Target, an antibiotic biosynthesis monooxygenase from Actinomycetes (possibly one domain of it): MFAVTRLRVPEDDVPAFTAAVDALLAALAARPGHRGGDVGRCVDDPALWALVTRWDGVGAYRRALSAAEVKIAGAPVWVHALDEPGVYDPI

Starting binder, a nanobody numbered sequentially along its chain: QVQLQESGGGLEQPGGSLRLSCATSGVIIRDYDVGWYRQAPGKQRELVATFLIRGGIEYADFVEGRFTISRDNAKNTVYLQMNGLRPEDTAVYYCHASKLFKSGTGMYVYWGQGTQVTVSS

Folding the sequences together gives this model.
């Protein structure tokens, strides 16, 4: 499966956000069932960002989000996140 | 607005005891993973103990039965009873609450301002 989290990041927050999301991606990559991850800035709307991660399953993803190291690294990232559906089963 | 307010830190001798309290508002603590982390100078923040939303309690390995987490749902308060204190327990202790977004694409994470625990010989 893959998860997509979209985020709105004010320009003043971008340096702190990019450091935080790099730490979050590293923490997630250490979790069981992690298959890949990437973060990107929207070409057409520079305030909009997307975090994409791939996992063996929804259970692996949910366990990763609950890990202490991921909670610590993720806190400054999730404050920018849109709370919208973003967990997908690939076809 | 979510607020987490720690109290009960202080100076103690090795082998001593302290009880930390975390008063919460803006959350119902049984709906969150809620508990305690700590951070010593020059080290990364680490889990000490937490209640899990799905039930049960998680303790870090270094706790080894010396600390006990408890809660009072009516007072919306979480406690950490710390016994057998050692100099390596010296740190700022943070109350923590977290839960997944309804969407599952992220997590609400809240921290208190921290309370200092100092264990000196």
């Amino acid at each position: 499966m893959f998860a997509v989290t979209r985020l709105r990041v004010p320009e003043d927050d971008v340096p702190a956000f990019t450091a935080a999301v790099d730490a979050l991606l590293a923490a997630l990559a250490a979790r069981p069932g992690h298959r890949g991850g990437d973060v990107g800035r929207c070409v057409d709307d520079p305030a909009l960002w997307a975090l994409v991660t791939r996992w063996d399953g929804v259970g692996a993803y949910r366990r990763a989000l609950s890990a202490a190291e991921v909670k610590i690294a993720g806190a400054p990232v999730w404050v920018h996140a849109l709370d919208e559906p973003g967990v997908y089963d690939p076809i | 607005q979510v607020q987490l307010q720690e109290s009960g830190g202080g100076l103690e001798q090795p082998g001593g005891s302290l009880r930390l309290s975390c008063a919460t508002s803006g959350v119902i603590i049984r709906d969150y993973d809620v508990g305690w982390y700590r951070q010593a100078p020059g080290k990364q923040r680490e889990l000490v103990a937490t209640f899990l939303i799905r039930g049960g309690i998680e303790y870090a390995d270094f706790v080894e039965g010396r600390f006990t987490i408890s809660r009072d749902n009516a007072k919306n308060t979480v406690y950490l009873q710390m016994n057998g204190l050692r100099p390596e327990d010296t740190a700022v202790y943070y109350c923590h609450a977290s839960k997944l977004f309804k969407s599952g694409t992220g997590m609400y994470v809240y921290w208190g301002q921290g309370t200092q625990v100092t264990v000196s010989s």

The site had two parts. On the target's helical surface, L65, A68, K71, I72 and A75 met the nanobody's framework, CDR1 and CDR3. Nearby, a target loop including A81, D83, E84 and G86, together with T5 on a strand, met CDR3. All structures and binding changes described here were predicted by computation, and none was observed experimentally.

The first variant changed Y to F at position 108 in CDR3 and was expected to be a weaker binder than the starting design. Tyrosine had hydrogen-bonded to the target's D83, whereas phenylalanine made no lasting contact. The two differ only by a hydroxyl, which suggested that this donor mattered opposite the carboxylate.

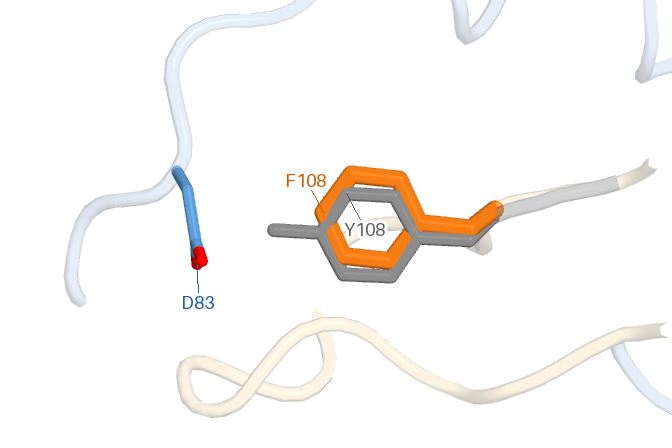
Y to F at position 108 beside D83, with the old side chain gray, the new one orange and target residues blue. Each close-up shows one of several predicted models, with close polar atoms joined by dashes; the text follows the consensus of the predictions, so the two can differ.

Changing S to G at position 103 in CDR3 gave a binder expected to be stronger. Serine had packed against and hydrogen-bonded to the target's D83 and E84. Glycine kept only the backbone bond to D83, but added a backbone-to-backbone bond with the target's G86. Its flexibility may have let the two main chains pair more closely. This became the best design so far, from which further variants were made.

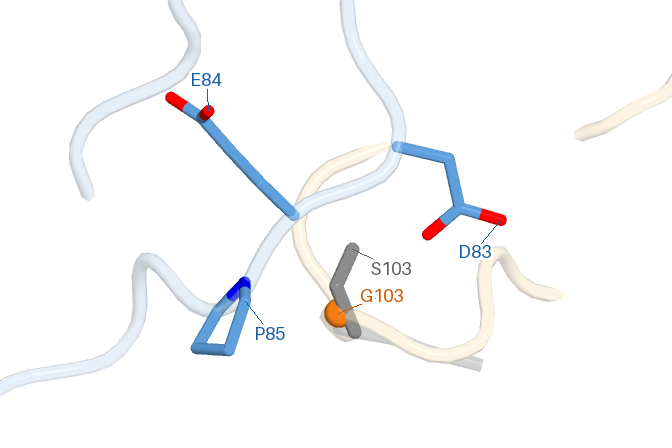
S to G at position 103, with the target's D83, E84 and P85.

With S to G at position 98 in CDR3, a much weaker binder was expected. Serine had hydrogen-bonded to the target's K71 and packed against it, and glycine did neither. New contacts elsewhere apparently could not make up for losing a small polar partner for this lysine.

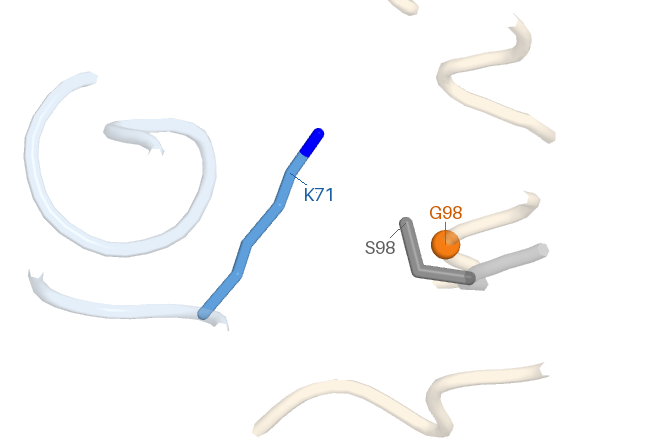
S to G at position 98, with the target's K71.

The next variant combined L to P at position 100, F to L at position 101 and Y to R at position 108, all in CDR3, and was expected to bind far more weakly. Proline lost leucine's contact with the target's R62, and L101 reached the target's D83 but no longer A81. Arginine, despite its complementary charge, only grazed D83, where tyrosine had packed and hydrogen-bonded. This variant could not apportion the loss among the three.

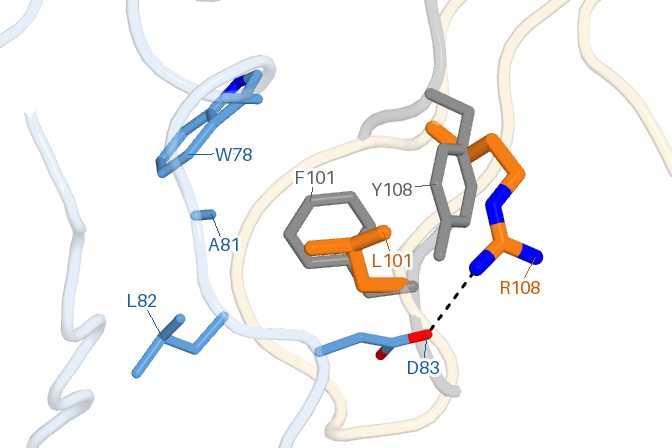
F to L at position 101 and Y to R at position 108, with the target's W78, A81, L82 and D83.

On its own, F to L at position 101 was also expected to make a much weaker binder. Phenylalanine had rested on the target's A81 and D83, which leucine scarcely reached, and the binder's Y108 stopped packing on D83. A broad, flat ring probably covered this surface better than a smaller, branched side chain could.

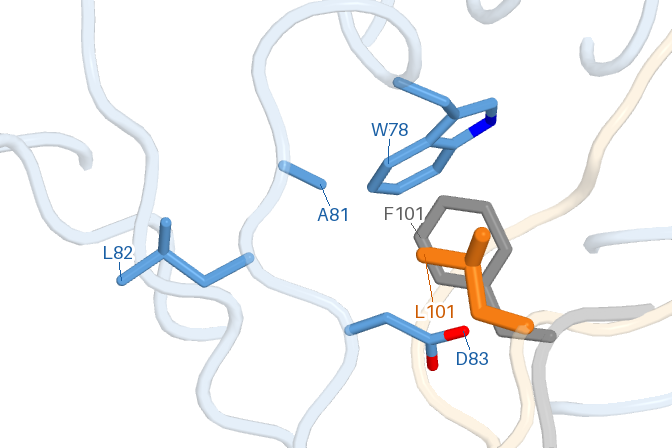
F to L at position 101, with the target's W78, A81, L82 and D83.

Substituting K to P at position 102 in CDR3 led to far weaker expected binding. The lysine's backbone had hydrogen-bonded to the target's D83, while proline merely packed against it. Proline has no amide hydrogen to donate and also restricts the backbone, and either property could explain the loss.

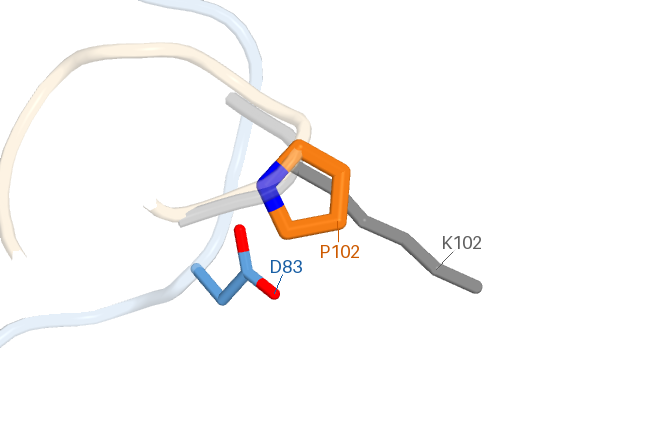
K to P at position 102, with the target's D83.

The variant with V to Q at position 109 in CDR3 was expected to be a stronger binder. Valine had packed against the target's A75. Glutamine kept that contact, packed against the target's K71 and hydrogen-bonded to its backbone. A longer side chain with a polar tip seemed to suit this helical surface, although some contacts elsewhere were lost. It joined G103 in the best design so far.

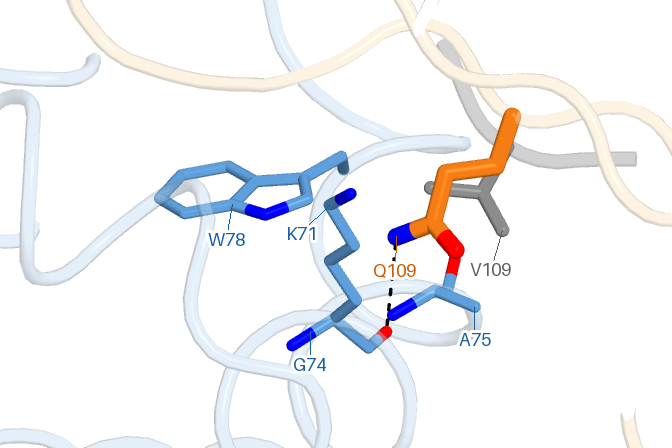
V to Q at position 109, with the target's K71, G74, A75 and W78.

Together, T to A at position 105, G to H at position 106 and Y to K at position 108 in CDR3 gave an expected weaker binder. Alanine lost threonine's packing on the target's T5. Histidine, where glycine had made little contact, packed on the target's T5, W78 and A81 and hydrogen-bonded to D83, while lysine replaced tyrosine's contacts to D83 with a salt bridge. However, the binder's F101 lost the target's W78 and A81, and its K102 lost the backbone bond to D83. The new contacts may have displaced better ones, though no single substitution could be blamed.

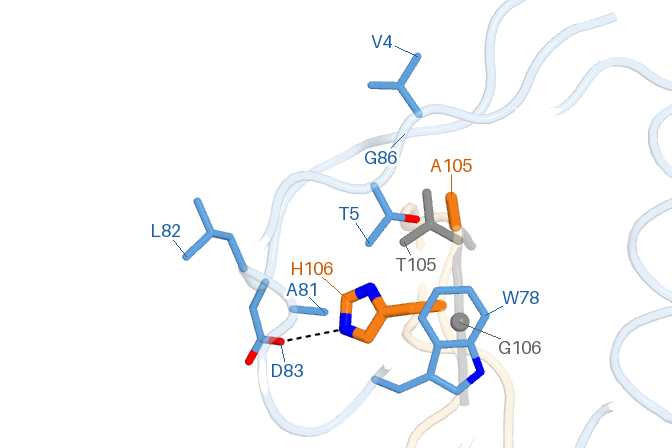
T to A at position 105 and G to H at position 106, with the target's T5, W78, A81, D83 and G86.

For V to I at position 34 in CDR1, expected binding was essentially unchanged. Neither residue made lasting contact with the target, and the substitution was not kept.

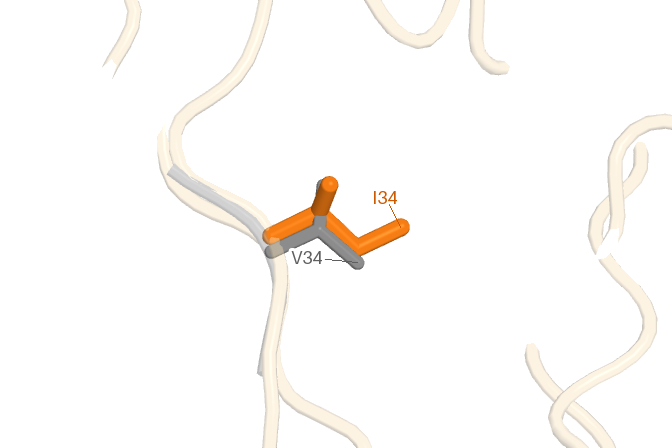
V to I at position 34, with no target residue close enough to be drawn.

A variant carrying I to T at position 28 and V to I at position 34 in CDR1, plus M to W at position 107 in CDR3, was expected to bind about as well as the best design so far. Neither CDR1 position engaged the target before or after. Methionine had packed on the target's L65, and tryptophan extended this to K71 and W78 while hydrogen-bonding to the L65 backbone. Losses at the binder's L100 and T105 may have offset these gains, and the set was not carried forward.

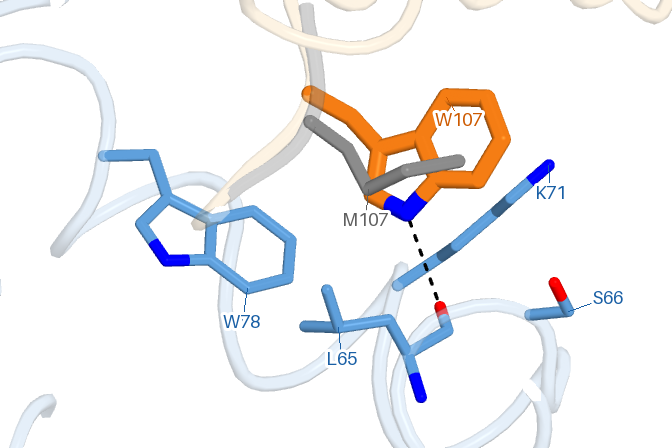
M to W at position 107, with the target's L65, S66, K71 and W78.

A much weaker binder was expected from G to T at position 104 in CDR3. Glycine had lightly brushed the target's Y61, L65 and V87, and threonine added only a glancing contact with R62. Meanwhile the binder's G103 lost its backbone bond to the target's G86, suggesting that a side chain here disturbed the loop's shape.

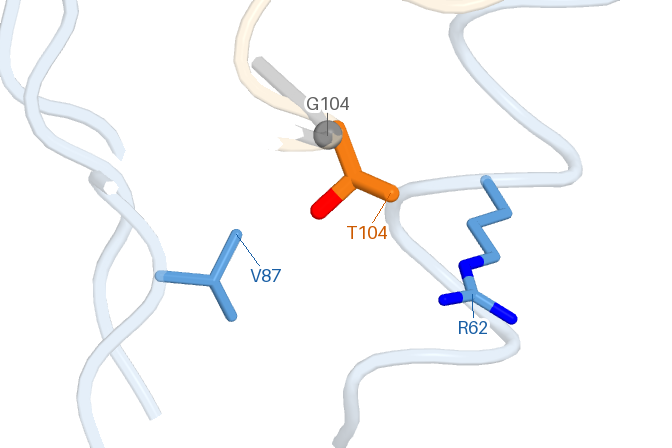
G to T at position 104, with the target's R62 and V87.

Combining L to Y at position 52 in CDR2 with L to P at position 100 and M to W at position 107 in CDR3 gave a variant expected to be a stronger binder. Tyrosine just reached the target's S66, where leucine had made no steady contact, and proline gave up the contact with the target's R62. Tryptophan again bonded to the backbone of the target's L65 and spread across L65, K71 and W78, while the backbone of the binder's T105 switched partners from the target's Y61 to W78. Tryptophan made the most visible gains, but it had also appeared in a neutral variant, so the credit belonged to the combination. All three entered the best design so far.

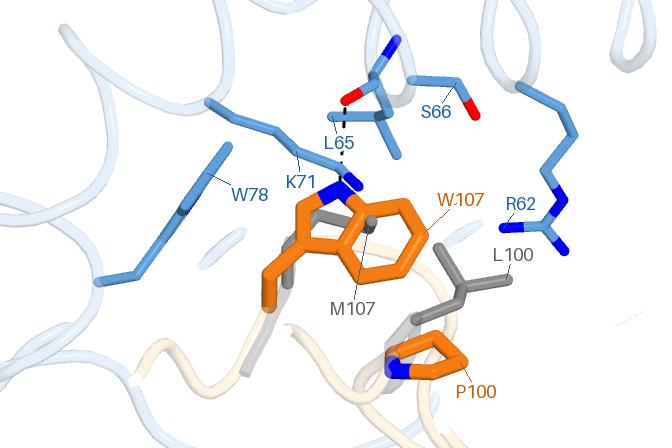
M to W at position 107 and L to P at position 100, with the target's R62, L65, S66, K71 and W78.

After D to G at position 33 in CDR1, the nanobody was expected to be a weaker binder. Aspartate had formed a salt bridge with the target's K71, and glycine offered nothing in its place. The lysine appeared to favor a negative charge nearby.

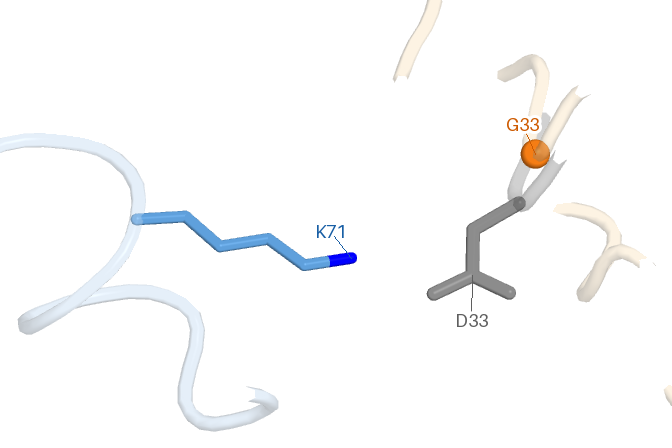
D to G at position 33, with the target's K71.

Expected binding fell sharply with H to F at position 96 in CDR3. Histidine had only grazed the target's K71 and phenylalanine made no steady contact, so direct contacts explained little. The binder's T105 did lose its backbone bond to the target's W78, hinting at a shift in the loop.

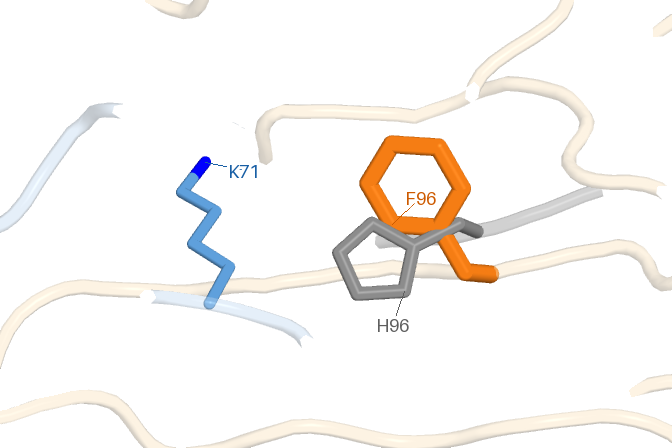
H to F at position 96, with the target's K71.

The substitution G to N at position 106 in CDR3 was expected to yield a far weaker binder. Glycine had lain lightly against the target's L65 and W78. The variant could not be placed on the target reliably, so its contacts and the cause of the loss remained uncertain.

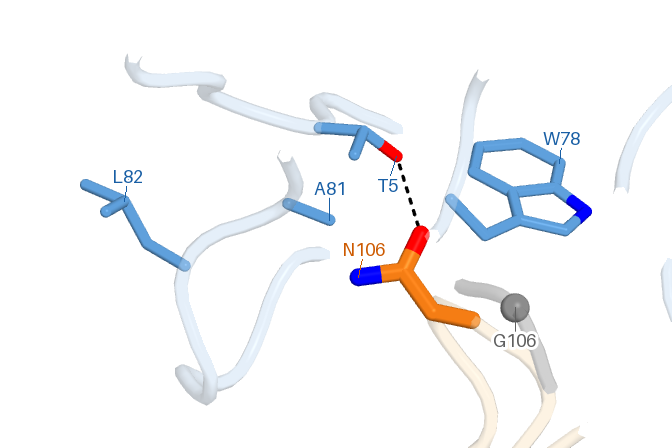
G to N at position 106, with the target's T5, W78, A81 and L82.

With G to D at position 104, the expectation was a much weaker binder. Glycine's backbone had by now hydrogen-bonded to the target's R62. Aspartate packed and formed a salt bridge with R62, and its backbone bonded to the target's Y61. Yet, as with threonine, the binder's G103 lost its bond to the target's G86. Preserving the backbone arrangement seemed to matter more than gaining a charge pair.

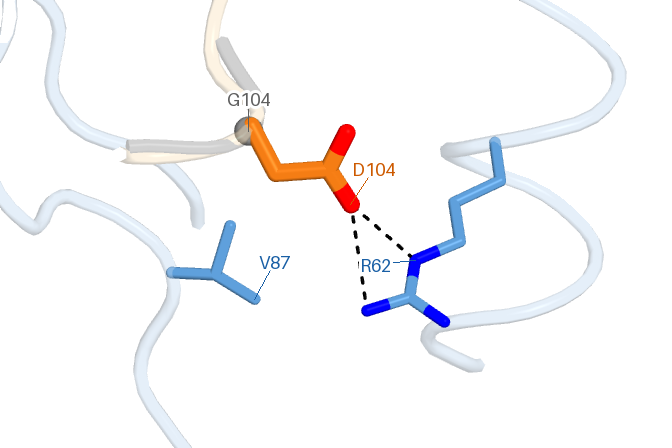
G to D at position 104, with the target's R62 and V87.

Changing T to S at position 105 in CDR3 was expected to weaken binding. Serine kept the backbone bond to the target's W78 but lost threonine's packing on G86, and the binder's G103 lost its bond to that same residue. Threonine's methyl group probably helped seat CDR3 against the target loop.

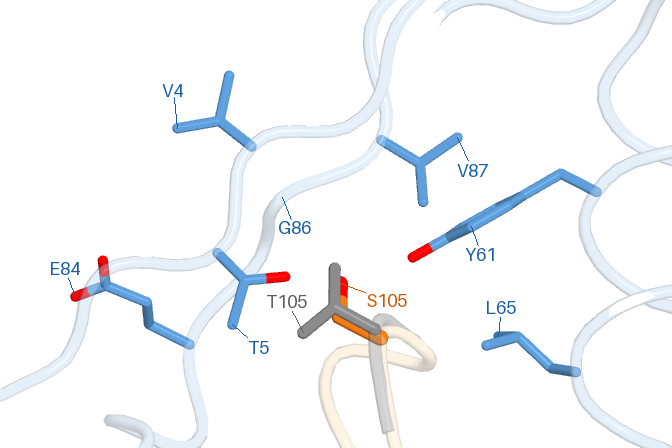
T to S at position 105, with the target's T5, Y61, E84, G86 and V87.

The variant with S to T at position 98 was expected to be a weaker binder. Threonine kept serine's hydrogen bond to the target's K71 and added packing against it, so the contacts did not explain the decline. The extra methyl group may have fitted poorly in this part of CDR3.

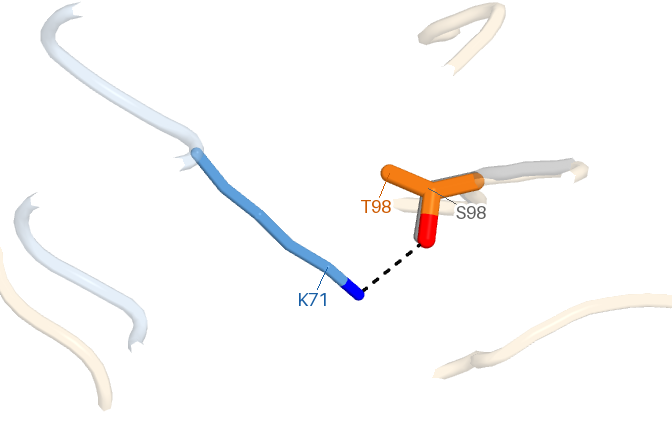
S to T at position 98, with the target's K71.

The best design overall carried L to Y at position 52, L to P at position 100, S to G at position 103, M to W at position 107 and V to Q at position 109. It was expected to be a far stronger binder than the starting nanobody, and its interface was modelled with confidence.

Final sequence: QVQLQESGGGLEQPGGSLRLSCATSGVIIRDYDVGWYRQAPGKQRELVATFYIRGGIEYADFVEGRFTISRDNAKNTVYLQMNGLRPEDTAVYYCHASKPFKGGTGWYQYWGQGTQVTVSS

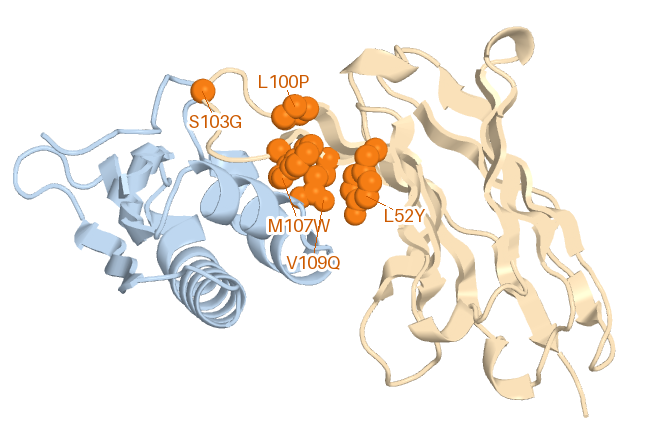
The final complex, with the target pale blue, the binder pale orange and side chains that differ from the start as orange spheres.

The predictions favored a binder that engaged both K71 and D83 of the target. Around K71, they favored an acidic D33, a small hydroxyl at S98 and a long, polar Q109 reaching the backbone. The binder's W107 covered the target's L65, K71 and W78, though its benefit was never isolated, and framework residues Y37 and L47 packed on the helical surface. Around D83, the preference was for the binder's aromatic F101, the hydroxyl-bearing ring of Y108 and backbone hydrogen bonds from positions 102 and 103.

The binder's CDR3 fared best with glycine at positions 103, 104 and 106, threonine at 105 and histidine at 96. The predictions argued against proline at 102, side chains at 104 and removing the partners of the target's K71. They also disfavored new salt bridges that came at the expense of backbone bonds to the target loop.